# A nanobody against a Dinghuibacter response regulator

The target is a response regulator receiver domain-containing protein from Dinghuibacter.

Target sequence: MHNTGKTILVVDDYELIVERLTALLEELAYVAQVWSARSYTESVALLGTQVPDIALLDIHLPDRSGIDLLDYIKDRYPAVRVIMISNQVNPTYKVLCQEKGADFVIDKSNDYEMIPNLIASLSGCS

Starting nanobody, numbered sequentially along the chain: DVQLQESGGGLVQAGGSLRLSCAASGSVLYVAPMGWWRQAPGKEREFVARIFGFNDPVLADSVKGRFTISIDSAENTLALQMNRLKPEDTAVYYCFAELGRKYWGQGTQVTVSS

This is the structural model for those sequences.
């Protein structure tokens, strides 16, 4: 018997992706809220007021790298679980994301449909 | 279909170390549970270790503290680091992945001499 649902932050500057992810995640019984941000700066501002359980971060953001945001989150909020997403995930990005403490790194053009399973894994709901 | 190929098996003395690798086709390594099972002669396959994502390994009690499972992003492989090997670790080691159904590699022989 548990729990209140999880809060998820989606960070991507591409509106269609944010809309699709939000709709997908809000259908899950163990997801209570989905927040969104479109940049590193907006994300940091939001994190100053509320801390999510899980963050989905695009690697390419308009102002700074999503890898920089991963580093910021893990430094300041180490309990936040992080899934890194990108249209093109190369070996260098995979190594950096893993070193910085990401929980998953996925290609959003090929692995989009797997995101619910990854979130379920990180949520620990049963 | 998922293709899995193990490497790194061989003969090692008791107390030694060995590192197994498993190459997986596509993005399976990053989106599916993957792991290792082993089969000694005349015995059924037994679970060794599993990982889903970078940070959530699960190991069988018999190998905890001696084996480490990880994703090697630089080599794009699943790795099993086996330390303080015992003769009872002698087996064929199979890589597996679960993506809709279970997929198995061909296996790699590990032999631990006393």
């Amino acid at each position: 018997m548990h729990n209140t649902g999880k809060t998820i932050l989606v960070v991507d500057d591409y509106e269609l992706i944010v809309e699709r992810l939000t709709a997908l995640l809000e259908e899950l019984a163990y997801v209570a809220q989905v927040w969104s941000a479109r940049s590193y700066t907006e994300s940091v501002a939001l994190l100053g007021t509320q801390v999510p359980d899980i963050a989905l971060l695009d690697i390419h953001l308009p102002d700074r790298s999503g890898i920089d945001l991963l580093d910021y989150i893990k430094d300041r909020y180490p309990a936040v679980r992080v899934i890194m997403i990108s249209n093109q995930v190369n070996p260098t990005y995979k190594v950096l994301c893993q070193e910085k403490g990401a929980d998953f790194v996925i290609d959003k053009s090929n692995d989009y449909e797997m995101i619910p399973n990854l979130i379920a894994s990180l949520s620990g709901c049963s | 279909d998922v293709q899995l190929q193990e490497s790194g098996g061989g003969l090692v003395q008791a107390g030694g170390s060995l590192r197994l690798s498993c190459a997986a086709s596509g993005s399976v390594l990053y989106v599916a549970p993957m792991g290792w099972w082993r089969q000694a002669p005349g015995k059924e396959r037994e679970f060794v270790a599993r990982i889903f994502g970078f940070n959530d390994p699960v190991l069988a009690d018999s190998v905890k503290g001696r084996f480490t499972i990880s994703i090697d992003s630089a080599e794009n492989t699943l790795a099993l680091q086996m330390n303080r090997l015992k003769p009872e670790d002698t087996a064929v080691y199979y890589c597996f992945a679960e993506l809709g159904r279970k997929y198995w590699g061909q296996g790699t022989q590990v032999t631990v001499s006393s």

All structures and outcomes here are computed, with none measured in an assay.

## The CDR loops and target Asp103

Round 1 combines p.Val31Arg, p.Asn55Glu and p.Leu99Lys. In comparison to the working design, initially the starting nanobody, this binder shows a large predicted loss of affinity. No reliable pose emerges. Binder Val31 and Leu99 normally rest on target Met114, which may suit charges poorly, and glutamate may repel target Asp103, a hydrogen-bond partner of binder Asn55.

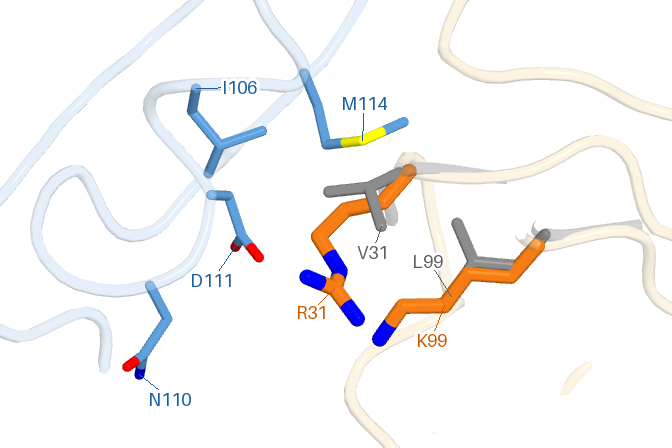
Swaps p.Val31Arg and p.Leu99Lys, overlaid on the earlier pose near target Asp111 and Met114, with old side chains gray, new ones orange and target residues blue. Only one of the repeated predictions is pictured each time, with dashes for its possible hydrogen bonds; the text follows the consensus of the predictions, so the two can differ.

Should the binder carry round 2's p.Gly53Leu and p.Asn55Trp, its predicted affinity falls sharply. The model cannot place it with confidence. Binder Gly53 grazes target Asp103 and Phe104, while Asn55 hydrogen-bonds to Asp103 and the target's Ala102 backbone, so the added bulk may crowd CDR2.

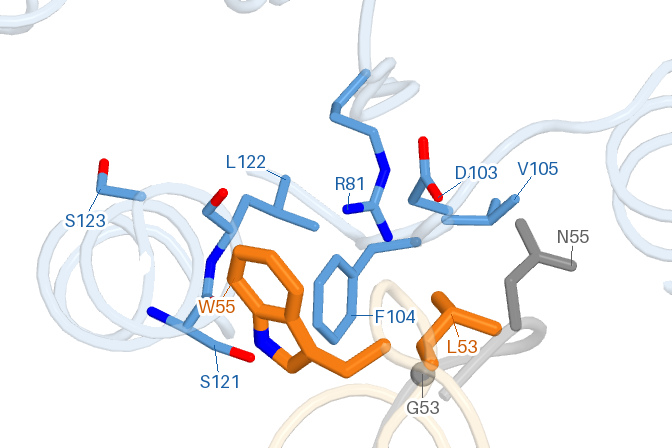
Swaps p.Gly53Leu and p.Asn55Trp, overlaid on the earlier pose near target Asp103 and Phe104.

In round 3, there is reason to expect that p.Leu29Ile, p.Asn55Arg and p.Gly100Arg make binding much weaker. Binder positions 29 and 100 make no lasting contact before or after. Arg55 gains a salt bridge to target Asp103 but approaches target Lys74 and Arg81, whose positive charges may outweigh that benefit.

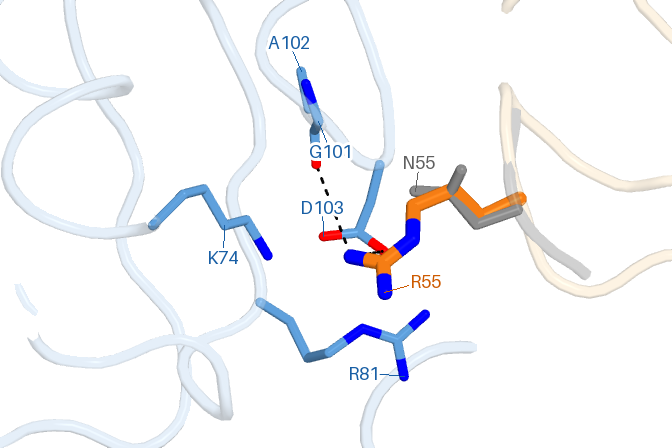
Swap p.Asn55Arg with target Lys74, Arg81 and Asp103.

With p.Phe54Ile and p.Leu99Pro in round 4, modelled affinity sinks far below the working design's. The pose becomes uncertain. Binder Phe54 lies against target Gln98, Asp103, Phe104 and Val105 and shares a backbone hydrogen bond with Asp103. Isoleucine may fill this site poorly, or proline may distort CDR3.

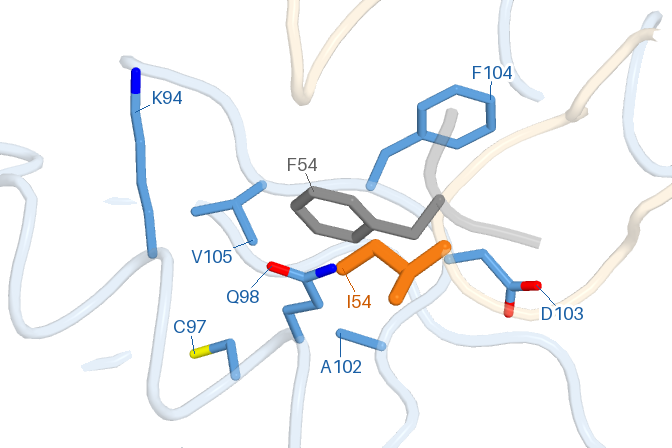
Swap p.Phe54Ile with target Gln98, Asp103, Phe104 and Val105.

## CDR1 and the margins of the interface

The round 5 binder, carrying p.Val31Ile and p.Val58Lys, shows a steep drop in predicted affinity. It has no dependable pose. Isoleucine adds only one carbon where binder Val31 meets target Asp111 and Met114, and Val58 has no regular partner, so the contacts offer little explanation.

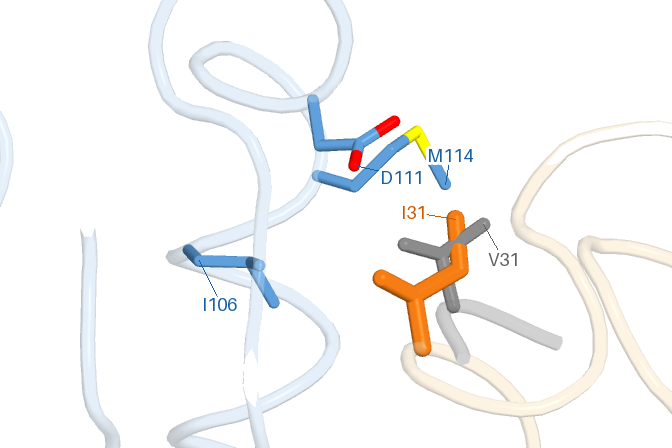
Swap p.Val31Ile with target Ile106, Asp111 and Met114.

Should the binder carry p.Val28Thr and p.Met34Ser, as in round 6, its computed affinity falls a long way. Its placement is again unresolved. Neither original residue steadily touches the target, so any effect may run through the nanobody's own structure.

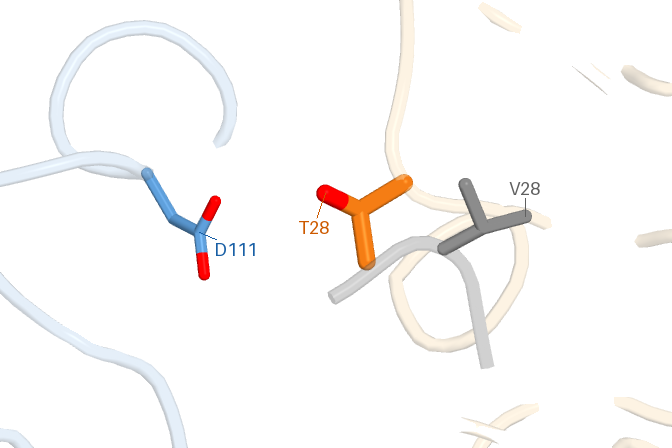
Swap p.Val28Thr with target Asp111.

For round 7, p.Val31Gly, p.Phe52Gln and p.Asp56Asn are expected to make binding far weaker. No convincing complex forms in the model. The swaps remove binder Val31's side chain, the Phe52 ring that meets target Phe104, Leu118 and Ser121, and the charge that pairs binder Asp56 with target Arg81. Any of these losses could matter.

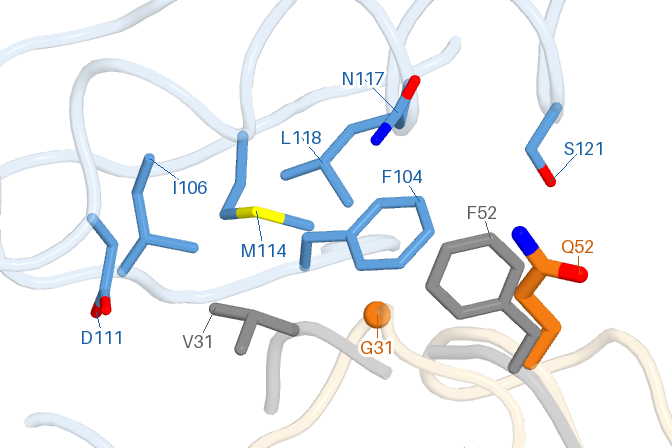
Swaps p.Val31Gly and p.Phe52Gln, overlaid on the earlier pose near target Phe104, Met114 and Leu118.

With p.Val28Thr and p.Pro57Lys in round 8, predicted affinity rises above the working design's, and both swaps are carried forward. The contacts do not explain the gain: neither position engages the target, and binder Asp56 loses both its bridge to target Arg81 and its unfavorable approach to Asp103. Since Thr28 is accommodated here, p.Met34Ser becomes the likelier cause of the round 6 result.

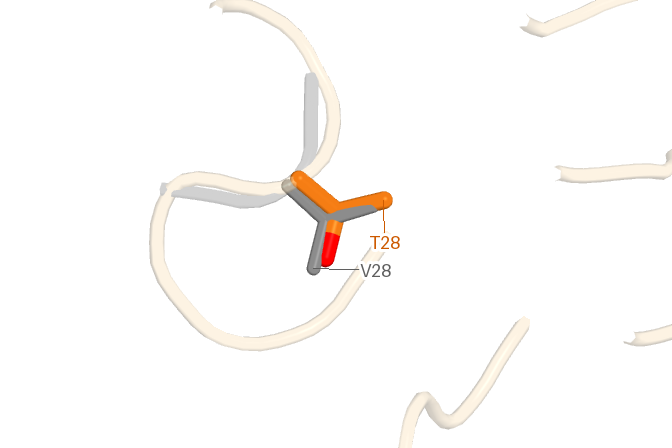
Swap p.Val28Thr, with no target residue near enough to draw.

## The aromatic positions

Compared with the working design, round 9's binder with p.Tyr30Phe, p.Phe52Leu and p.Phe54Met shows a large predicted loss of affinity. The pose is unreliable. Binder Tyr30, which leans on target Lys94, loses its hydroxyl, and two CDR2 rings disappear. Keeping side chains hydrophobic seems insufficient, perhaps because shape matters too.

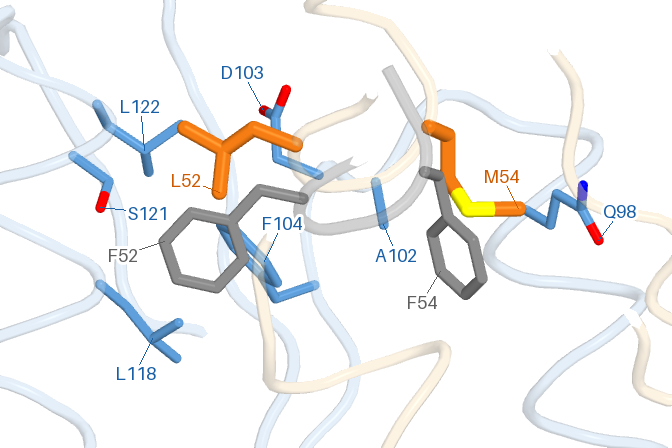
Swaps p.Phe52Leu and p.Phe54Met with target Gln98, Phe104 and Leu118.

Should the binder carry round 10's p.Tyr30Gly, p.Asn55Leu and p.Leu99Met, its predicted affinity falls. Binder Met99 meets target Met114 more fully, but Gly30 gives up target Lys94 and Val31 loses target Asp111. Leu55 touches target Asp103 without asparagine's hydrogen bonds. These losses plausibly exceed the packing gained.

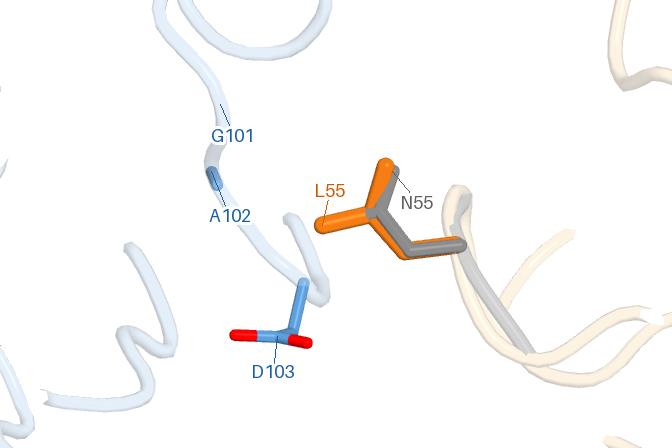
Swap p.Asn55Leu with target Gly101, Ala102 and Asp103.

In round 11, there is reason to expect that p.Tyr30Gln, p.Phe54His and p.Asp56His weaken binding greatly. The model settles on no trustworthy arrangement. Binder Asp56 only brushes target Ser121 at this stage, so the likelier costs are Tyr30's packing on target Lys94 and a smaller, more polar ring against target Phe104 and Val105.

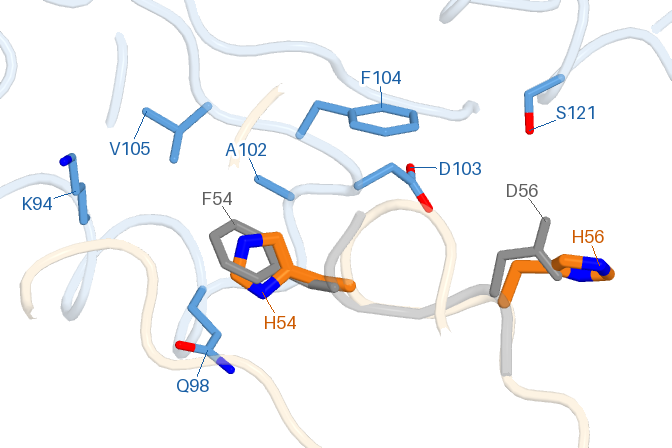
Swaps p.Phe54His and p.Asp56His, overlaid on the earlier pose near target Phe104, Val105 and Ser121.

With p.Ser27Tyr and p.Tyr30Leu in round 12, computed affinity sinks well below the working design's. Binder position 27 loses its hydrogen bond to target Asp111, and Leu30 leaves target Lys94 to skim Phe104 and Val105. A new hydrogen bond from binder Asn76 to Lys94 apparently cannot compensate.

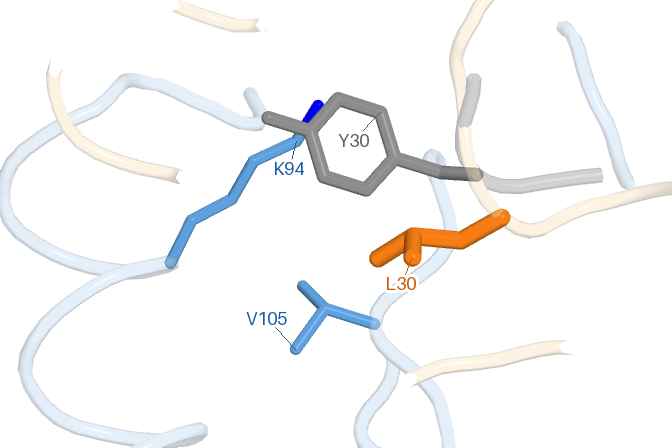
Swap p.Tyr30Leu with target Lys94 and Val105.

The round 13 binder, carrying p.Tyr30Asp, p.Val31Ile and p.Phe52His, shows a predicted gain in affinity and becomes the working design. Binder Asp30 replaces packing on target Lys94 with a salt bridge, despite the like charge of nearby target Asp111. Ile31 keeps valine's partners. His52 stays against target Phe104 and gives up Leu118, but hydrogen-bonds to Ser121. The new polar pairings may explain the gain, although no swap is isolated. Ile31's presence also shifts suspicion for round 5 toward p.Val58Lys.

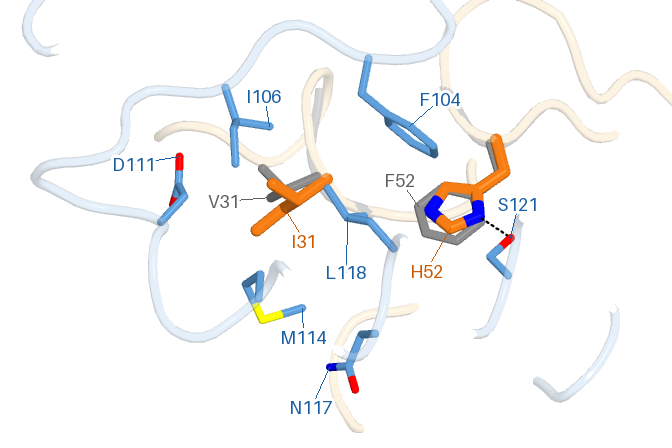
Swaps p.Val31Ile and p.Phe52His with target Phe104, Met114 and Ser121.

## Shape and charge in CDR1 and CDR2

Should the binder carry round 14's p.Asp30Gln, p.Ile31Leu and p.Gly53Ala, its predicted affinity drops steeply. No pose is well supported. Glutamine cannot form the salt bridge to target Lys94, leucine moves the branch point beside target Met114, and alanine adds a methyl where CDR2 may have little room.

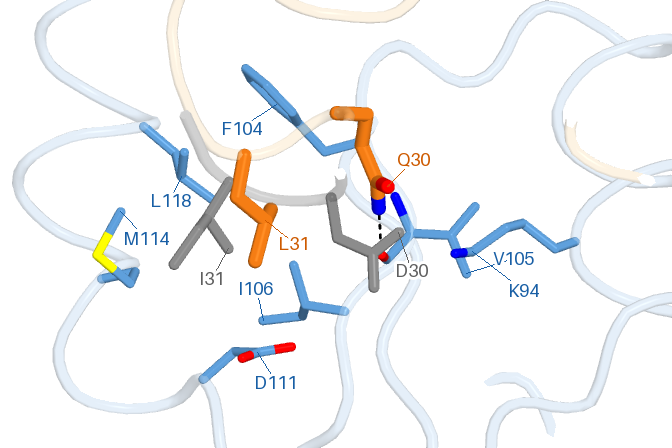
Swaps p.Asp30Gln and p.Ile31Leu with target Lys94, Asp111 and Met114.

In round 15, p.Ile31Leu, p.Phe54Leu and p.Asn55Ser are expected to make binding much weaker. The complex is again poorly defined. Leu31 recurs, but never alone. Binder Leu54 may cover less of the target than the ring does, and Ser55 may be too short to reach both target Ala102 and Asp103.

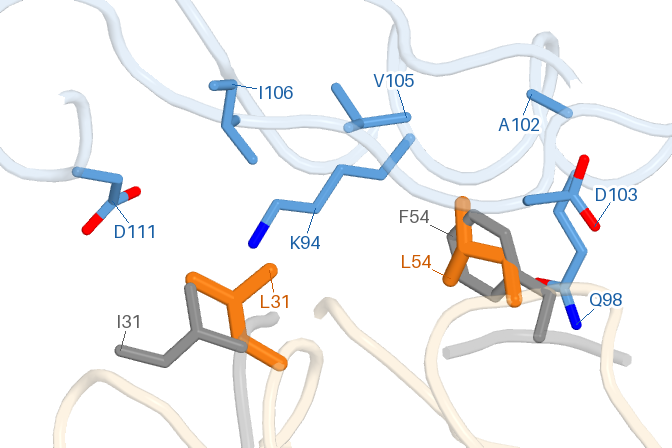
Swaps p.Ile31Leu and p.Phe54Leu with target Gln98, Val105 and Asp111.

With p.Asp30Asn and p.Phe54Met in round 16, modelled affinity slips below the working design's. Binder Asn30 hydrogen-bonds to target Lys94 and Asp111, avoiding repulsion but surrendering the salt bridge. Met54 keeps the backbone bond to target Asp103 and reaches Lys94, yet loses Phe104. The missing charge, the missing ring or both may be responsible.

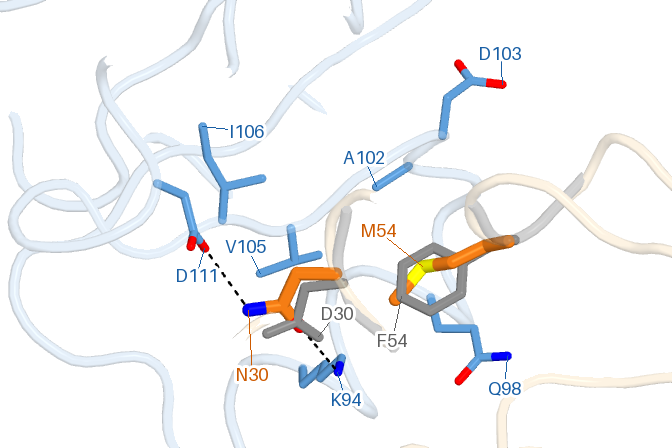
Swaps p.Asp30Asn and p.Phe54Met with target Lys94, Asp103 and Asp111.

Against the working design, round 17's binder with p.Asp30Leu, p.Asn55Arg and p.Asp56Glu shows a predicted loss of affinity. Binder Leu30 merely packs against target Lys94. Arg55 pairs with target Asp103 but drops the hydrogen bond to the Ala102 backbone. Binder Asp56 bridges to target Arg81 again in the working design, and Glu56 keeps that link while nearing Asp103, a possible repulsion.

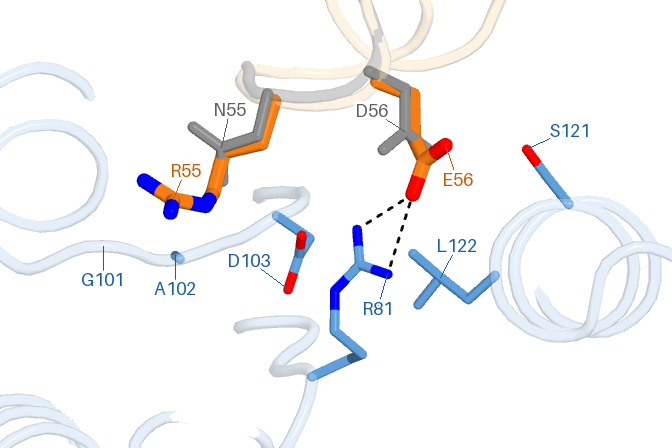
Swaps p.Asn55Arg and p.Asp56Glu with target Arg81, Ala102 and Asp103.

Should the binder carry round 18's p.Ser27Lys, p.Asn55His and p.Asp56Gln, its predicted affinity falls. Binder Lys27 and His55 touch target Asp111 and Asp103, respectively, without the former hydrogen bonds, though His55 still bonds to the target's Ala102 backbone. Gln56 trades target Arg81 for a hydrogen bond to Ser121. Losing specific polar pairings is a plausible cause.

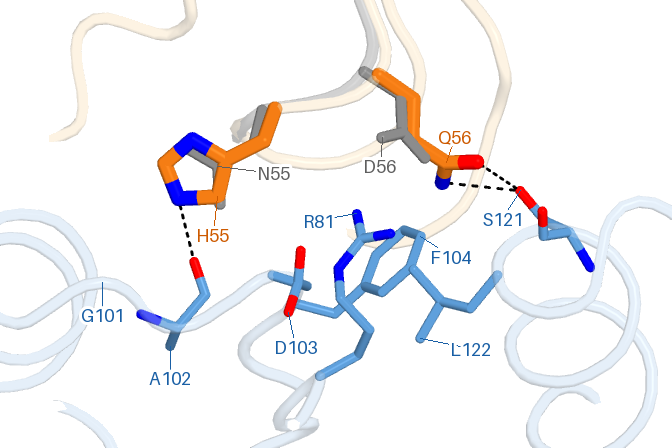
Swaps p.Asn55His and p.Asp56Gln with target Arg81, Asp103 and Ser121.

## What the target asks of a binder

The best design comes from round 13 and carries p.Val28Thr, p.Tyr30Asp, p.Val31Ile, p.Phe52His and p.Pro57Lys. It has a confidently modelled interface and is predicted to bind more strongly than the starting nanobody.

Final sequence: DVQLQESGGGLVQAGGSLRLSCAASGSTLDIAPMGWWRQAPGKEREFVARIHGFNDKVLADSVKGRFTISIDSAENTLALQMNRLKPEDTAVYYCFAELGRKYWGQGTQVTVSS

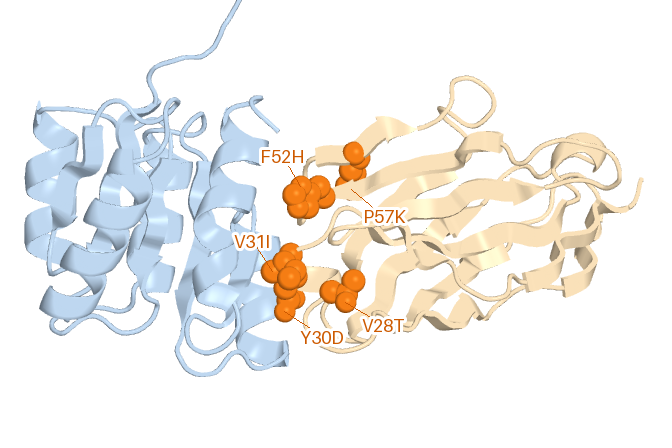
The whole final complex, with the target pale blue, the binder pale orange and side chains that differ from the start as orange spheres.

Because every round changes several residues, these preferences are inferences. In the binder's CDR1, the predictions favor a small hydrogen-bonding residue at 27 for target Asp111, an aspartate at 30 for target Lys94, and isoleucine or valine at 31 against target Met114.

In CDR2, they favor a ring at 52 against target Phe104, with histidine also bonding to Ser121. They retain glycine at 53, phenylalanine at 54 across target Gln98 and Asp103 to Val105, and asparagine at 55 for target Ala102 and Asp103. Aspartate at 56 can pair with target Arg81, though round 8 improves without that bridge. Binder framework residues Ile71 and Ser73, never varied, hydrogen-bond to target Gln98.

The predictions argue against replacing binder Phe54 or Asn55, enlarging Gly53, or putting long side chains at 27, since every variant doing so fares worse. They also suggest caution with binder Met34 and Val58, which may matter without steadily touching the target.